Student: The surface this nanobody covers is a set of strands and adjoining loops on a YdhG-like domain-containing protein from Eubacteriales, with a mixture of aromatic, polar and charged side chains.

The target sequence is: MKEQIKEQINSYSVEVVDMFEHLRQLLFDSAPCEPEEKLWAKLPSYYVGKSFVRLIPFKDHINIEAQAALSHKEELTGYKFTPKGMLQIYFRQDIPSEILKRIFAETLAG

The starting binder is: QLQLQESGPGLVKPSETLSLTCTVSGGSIDSEDRYWSWIRQPPGKGLEWIGHIYSWGITGYNPSLENRVTISVDTSKNQFSLKLSSVTAADTAVYYCARGAIEDLMKQDFDYRGQGTLVTVSS

Predicted starting complex, target first:
Amino acid sequence: MKEQIKEQINSYSVEVVDMFEHLRQLLFDSAPCEPEEKLWAKLPSYYVGKSFVRLIPFKDHINIEAQAALSHKEELTGYKFTPKGMLQIYFRQDIPSEILKRIFAETLAG
Amino acid sequence: QLQLQESGPGLVKPSETLSLTCTVSGGSIDSEDRYWSWIRQPPGKGLEWIGHIYSWGITGYNPSLENRVTISVDTSKNQFSLKLSSVTAADTAVYYCARGAIEDLMKQDFDYRGQGTLVTVSS
Repeated sequence: MKEQIKEQINSYSVEVVDMFEHLRQLLFDSAPCEPEEKLWAKLPSYYVGKSFVRLIPFKDHINIEAQAALSHKEELTGYKFTPKGMLQIYFRQDIPSEILKRIFAETLAG
Repeated sequence: QLQLQESGPGLVKPSETLSLTCTVSGGSIDSEDRYWSWIRQPPGKGLEWIGHIYSWGITGYNPSLENRVTISVDTSKNQFSLKLSSVTAADTAVYYCARGAIEDLMKQDFDYRGQGTLVTVSS
């Protein structure tokens, strides 16, 4: 994990840090090749070419910016989306790992 | 109908601090998928990005201004602000506040921009 991202997420609760690391692992396991990890506009971002996923931590949840997320909305009953279509996962929710693997693979395949 | 309006002094003395406020109306500043920016246009020149802030307080600044710039947000007042310290004549510009979608930040496409306010630094 890039040092600047590690520094940013360590300011959050253990629950949010643990969820971030889990989501990051799912993202790396789902990508067609190793993503480029960087802070883009101070947001943790993962690139394969021009395709990207962002993992944006908050006090009690993480927002996932991924192009394919909205196309799976009906499979994500019980999860909220921002008005612009970022998927929100609260630390007290289960991580929907199987659907997320598809979202990450579809998003990063371009 | 989102609107952004810049306010603050139009005249600032050299070495003092330029201070502007952007008031957001017709929508909420407290958004997890938007960013809020300050940009400026010196006379006869192109637009220069100053920095941005998210409603949760994380900022990003133009490296050339980083030492002098502070951007803050007050979600209870639906406002965000700019402070630029130690100004010189080179800081004379029209200052704009703007909003964009996080997904479009690389494109630097704003979906709303204020009318702009001229700030003159005069000695």

Numbering runs sequentially along each chain, with no antibody scheme. How should I read the comparisons?

Tutor: Every structure and outcome here is a computed prediction, with no measurement of affinity behind it. Each step makes a replacement in the working design, meaning the best so far, and is judged against it.

Student: What does p.Asp33Asn do in the binder's CDR1?

Tutor: Predicted binding is reduced. Asp33 hydrogen-bonds to target Thr82 and the backbone of Lys84, and rests against both and Met86. Asparagine is similar in shape but neutral, so the charge may matter. The variant has no reliable pose to confirm that, and aspartate stays.

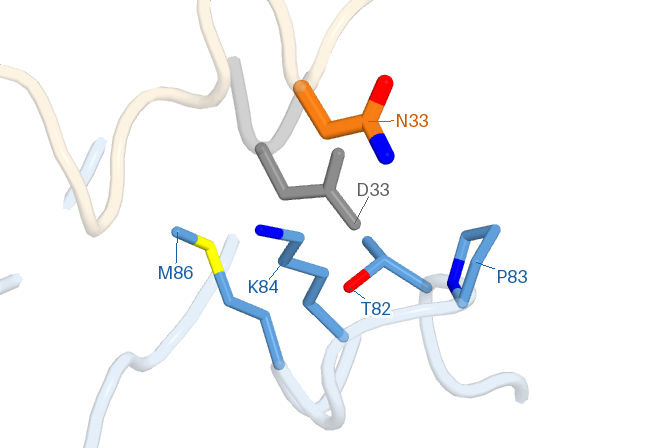
Binder p.Asp33Asn, with the old side chain gray, the new one orange, and target Thr82, Pro83, Lys84 and Met86 blue. Only one of the repeated predictions is pictured each time, with dashes for its possible hydrogen bonds; the text goes by what most predictions agree on, which may be fewer bonds.

Student: And p.Glu32Gln next door?

Tutor: It is predicted to bind worse, so Glu32 remains. The glutamate lies against target Phe58 and hydrogen-bonds to His61, Asn63 and Gln88. Glutamine removes the charge and turns an acceptor into a donor, which could upset that network, though its own placement is uncertain.

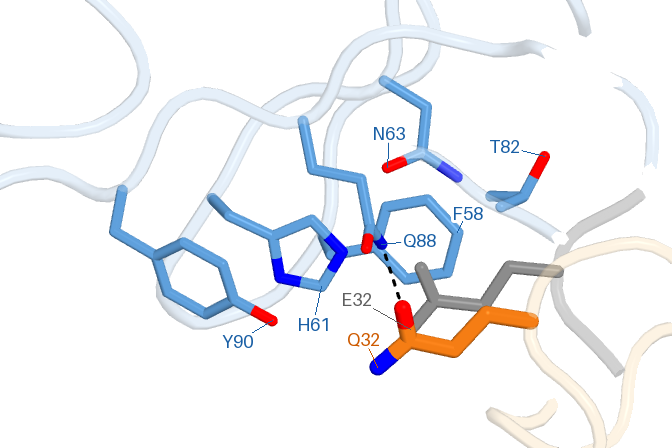
Binder p.Glu32Gln near target Phe58, His61, Asn63 and Gln88.

Student: What about p.Gly60Asn in CDR2?

Tutor: Predicted binding is greatly improved, and Asn60 enters the working design. Glycine only grazes target Lys42, whereas asparagine fits against Ala41 and Lys42 and hydrogen-bonds to the Ala41 backbone. Binder Leu105 loses its contact with Ala41, but a side chain that can reach and hold this loop apparently outweighs that.

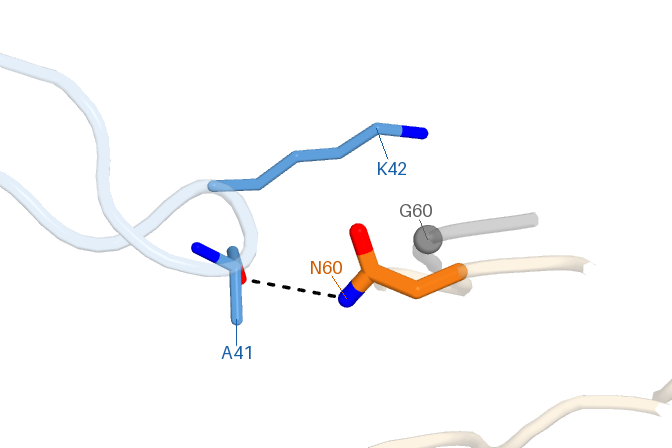
Binder p.Gly60Asn beside target Ala41 and Lys42.

Student: With Asn60 in place, how does p.Asp33Met fare?

Tutor: It is predicted to destabilize the complex severely and is dropped. Methionine touches target Phe58 and Met86 but loses aspartate's hydrogen bonds to Thr82 and Lys84. Contacts shift elsewhere too: binder Glu103 gains a hydrogen bond to Thr82, for example, while binder Asn60 and Ile102 lose packing with target Lys42 and Leu43, respectively. Hydrophobic contact seems a poor substitute for the polar anchor.

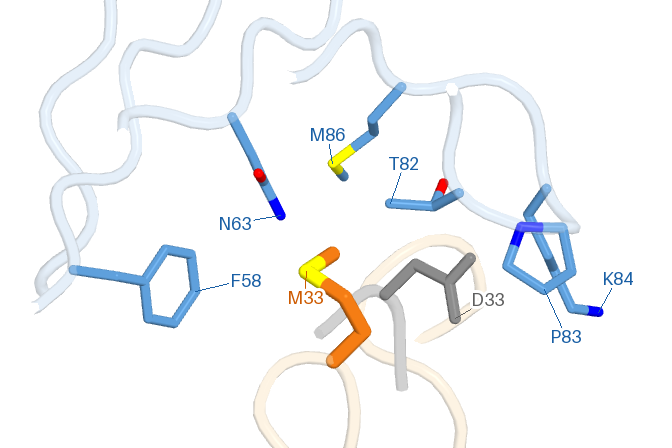
Binder p.Asp33Met among target Phe58, Thr82, Lys84 and Met86.

Student: What happens with p.Thr59Ser in CDR2?

Tutor: Predicted binding is essentially unchanged, and Thr59 is retained. Either residue hydrogen-bonds to target Lys42 through its own backbone, which probably explains why threonine's methyl group matters so little.

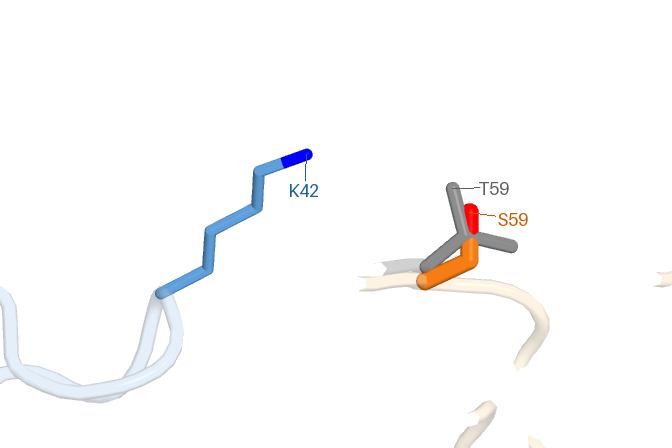
Binder p.Thr59Ser next to target Lys42.

Student: And p.Asp33Lys, which reverses a charge?

Tutor: That variant is predicted to bind far worse, so Asp33 stays again. No dependable pose emerges. A long, positive side chain cannot accept hydrogen bonds as aspartate does at the target's Thr82 loop, and it may also be repelled by Lys84.

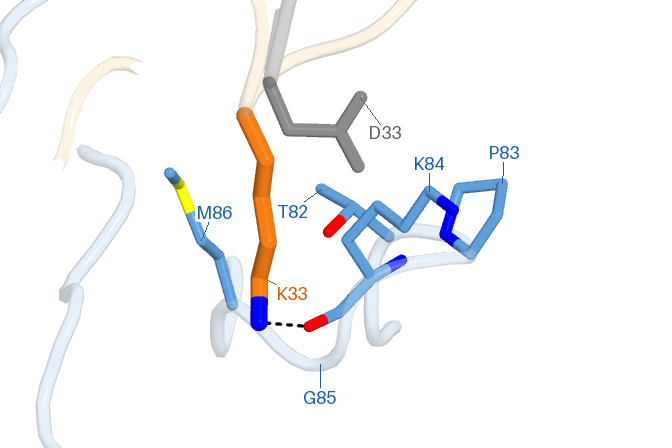
Binder p.Asp33Lys with target Thr82 through Met86.

Student: How does p.Asn60Asp compare with the working design?

Tutor: Predicted binding is reduced, and Asn60 is kept. Aspartate still sits against target Ala41 and Lys42, but the hydrogen bond to the Ala41 backbone disappears, as does the one between binder Thr59 and Lys42. Asparagine's amide can donate to a backbone carbonyl and aspartate cannot. That seems to count for more here than a negative charge near a lysine.

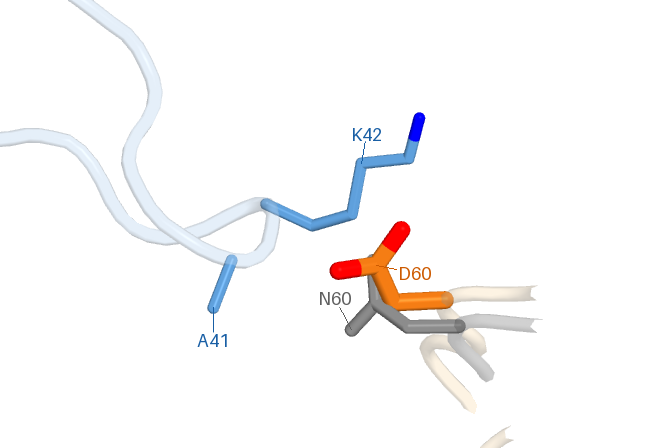
Binder p.Asn60Asp alongside target Ala41 and Lys42.

Student: What follows from p.Glu32Met?

Tutor: A large reduction in predicted binding, so it is set aside. The complex cannot be modelled with confidence. Methionine might still lie against target Phe58, but it lacks the oxygens that engage His61, Asn63 and Gln88. That would fit the milder penalty for glutamine, which remains polar.

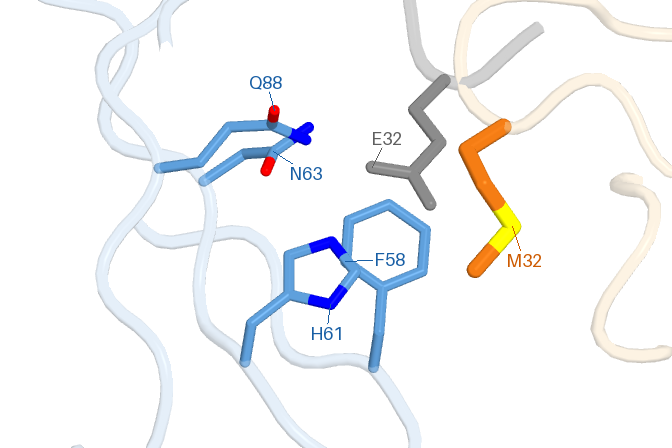
Binder p.Glu32Met with target Phe58, His61, Asn63 and Gln88.

Student: Back in CDR2, what does p.Trp56Glu do?

Tutor: It is predicted to destabilize the complex strongly, and Trp56 remains. In the working design its broad ring rests on target Phe58. The variant gives no trustworthy pose, but a likely cost is trading aromatic packing for a charge beside a nonpolar patch.

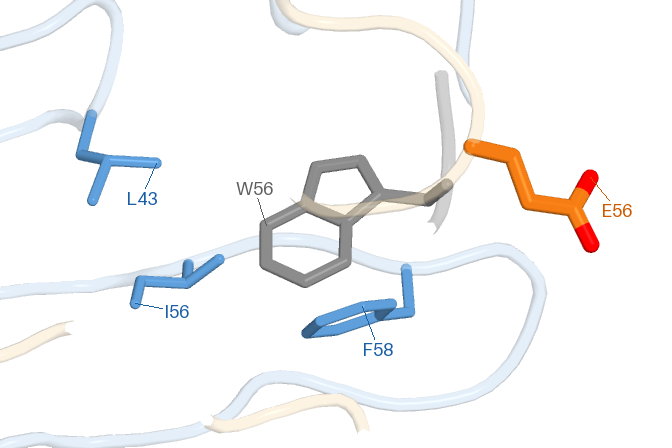
Binder p.Trp56Glu laid onto the earlier design's pose, with target Leu43, Ile56 and Phe58.

Student: And p.Met106Asp in CDR3?

Tutor: This one is predicted to bind better, and Asp106 joins Asn60 in the working design. Methionine simply leans on target Trp40. Aspartate keeps that contact, hydrogen-bonds to Trp40 and Tyr47, and forms a salt bridge with Arg54. Binder Leu105 also regains target Ala41, while binder Asp33 loses touch with Met86. The site's aromatic residues carry hydrogen-bond donors and have a positive neighbour, which plausibly explains why a carboxylate suits it.

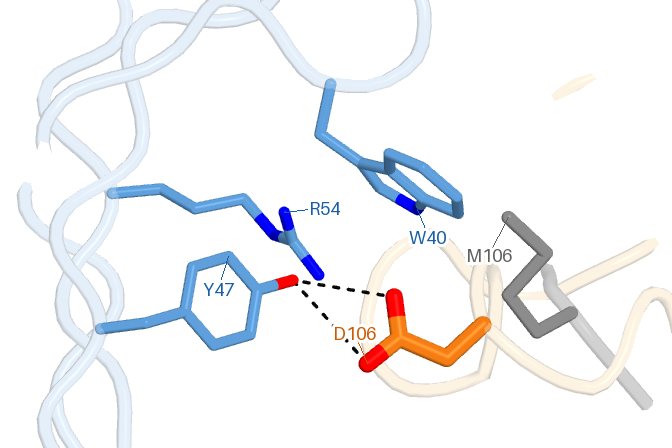
Binder p.Met106Asp among target Trp40, Tyr47 and Arg54.

Student: What does an aspartate do in p.Thr59Asp?

Tutor: Predicted binding stays about level, so the working design keeps Thr59. The backbone hydrogen bond to target Lys42 persists, and a salt bridge to that lysine is added. The contacts don't explain why this brings no gain.

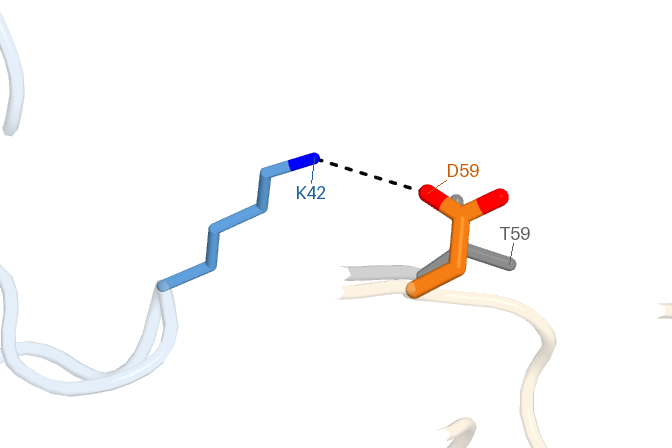
Binder p.Thr59Asp beside target Lys42.

Student: How about p.Arg34Leu in CDR1?

Tutor: The replacement is predicted to stabilize the complex, and Leu34 is carried forward. Arginine puts a positive charge close to target Lys84. Leucine instead packs against that lysine, as binder Ala101 now does, although binder Glu103 loses its salt bridge to it. Relief of repulsion and contact with lysine's hydrocarbon stem may both contribute; this step doesn't separate them.

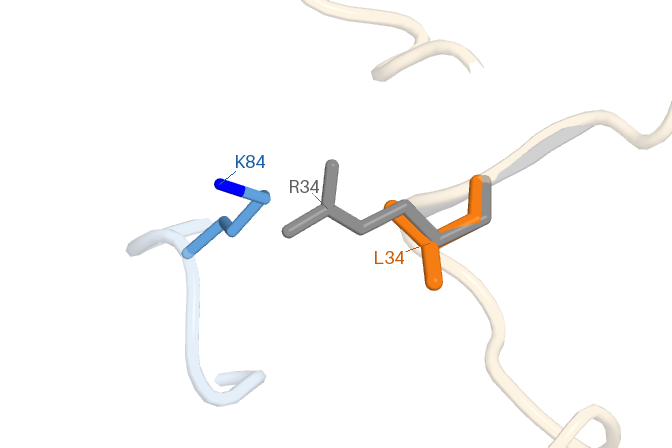
Binder p.Arg34Leu next to target Lys84.

Student: What comes of p.His52Phe in CDR2?

Tutor: It leaves predicted binding much the same, and His52 stays. Histidine only brushes target Ala41, while phenylalanine makes fuller contact. Perhaps an alanine offers too little surface for that to matter.

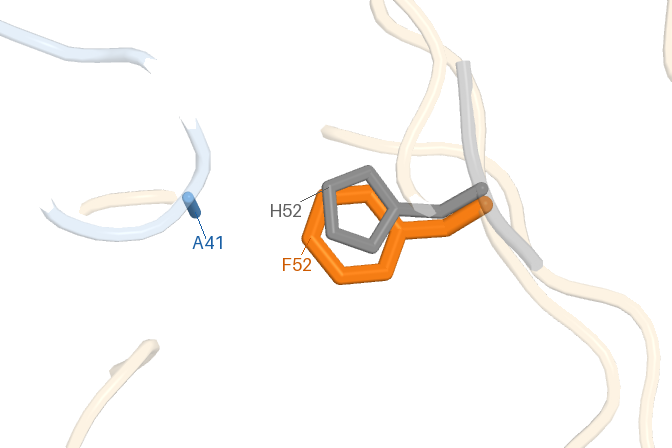
Binder p.His52Phe near target Ala41.

Student: And p.Trp56Leu?

Tutor: Predicted binding is sharply reduced, so tryptophan is retained. Leucine is hydrophobic, yet like glutamate it leaves the binder without a convincing pose. Taken together, they suggest that packing against target Phe58 takes a large or aromatic side chain, and that being nonpolar is not enough.

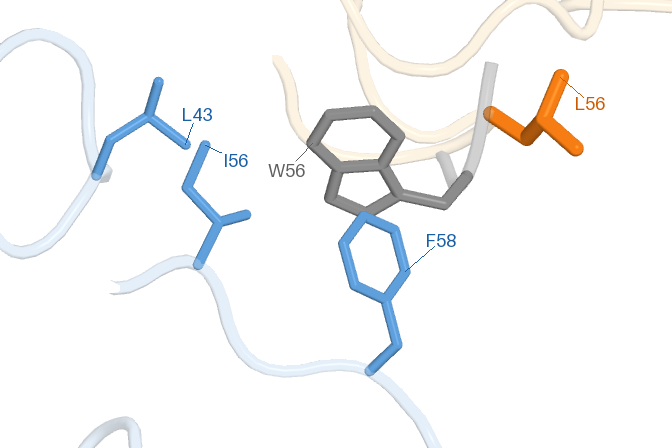
Binder p.Trp56Leu laid onto the earlier design's pose, with target Leu43, Ile56 and Phe58.

Student: What is the effect of p.Tyr54Asp in the same loop?

Tutor: It is predicted to bind much worse, and Tyr54 is kept. Tyrosine hydrogen-bonds to the backbone of target Ala41 and lies against Leu43. Aspartate is probably too short for that bond and too polar for the leucine, although the variant's arrangement is unresolved.

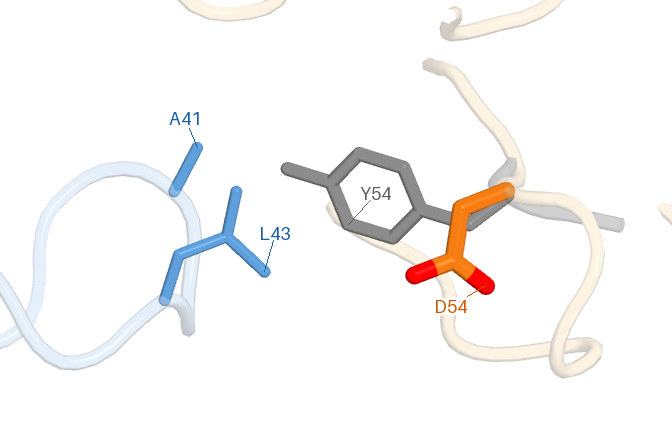
Binder p.Tyr54Asp laid onto the earlier design's pose, with target Ala41 and Leu43.

Student: How does p.Asp106Ser fare in CDR3?

Tutor: It is predicted to destabilize the complex, so Asp106 stays. Serine still touches target Trp40, but loses the hydrogen bonds to Trp40 and Tyr47 and the salt bridge with Arg54. Since methionine also ranks below aspartate, the advantage seems to lie in the carboxylate, beyond merely being small or polar.

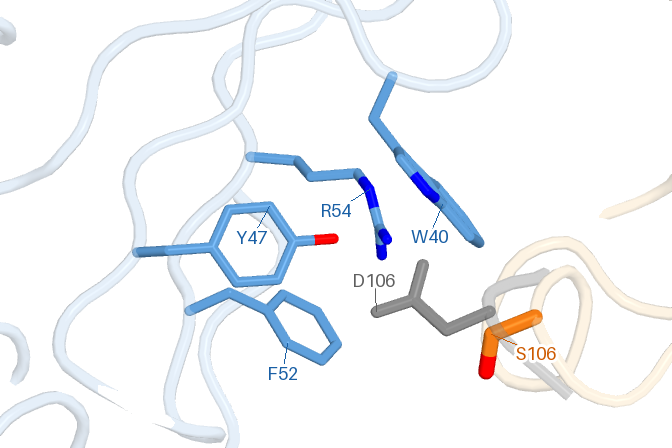
Binder p.Asp106Ser among target Trp40, Tyr47, Phe52 and Arg54.

Student: Which design ranks highest overall?

Tutor: The one carrying p.Arg34Leu+p.Gly60Asn+p.Met106Asp. It is predicted to bind far better than the start, and its interface is modelled with confidence.

Its sequence is: QLQLQESGPGLVKPSETLSLTCTVSGGSIDSEDLYWSWIRQPPGKGLEWIGHIYSWGITNYNPSLENRVTISVDTSKNQFSLKLSSVTAADTAVYYCARGAIEDLDKQDFDYRGQGTLVTVSS

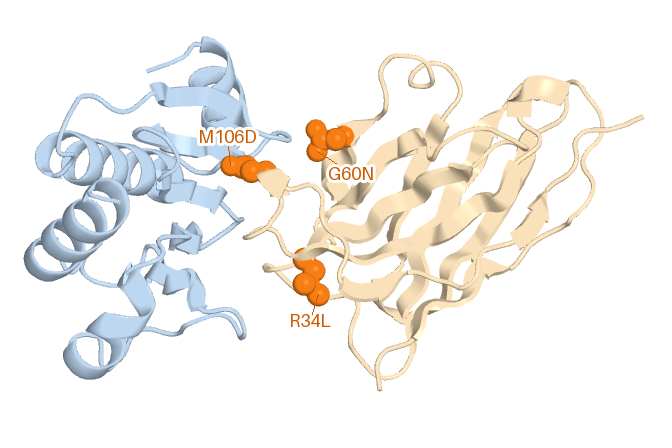
The whole final complex, with the target pale blue, the binder pale orange, and side chains that differ from the start as orange spheres.

Student: So what does this target want from a binder?

Tutor: In CDR1, the predictions favor acidic side chains at binder positions 32 and 33: glutamate for target His61, Asn63 and Gln88, and aspartate for Thr82 and the Lys84 backbone. At 34, they prefer leucine to a positive charge beside target Lys84.

In CDR2, they favor the large aromatics Tyr54 and Trp56, against target Leu43 and Phe58, and a hydrogen-bond donor, Asn60, for the backbone of target Ala41. In CDR3, they favor a carboxylate at 106, meeting target Trp40, Tyr47 and Arg54. Binder positions 52 and 59 tolerate the replacements tried, but added contacts there bring no clear predicted benefit.

The predictions argue against neutralizing the acids at 32, 33 or 106, reversing the charge at 33, or exchanging the rings at 54 and 56 for smaller side chains. Nor do they reward negative charge everywhere: at 60, the neutral amide is preferred even with a target lysine alongside.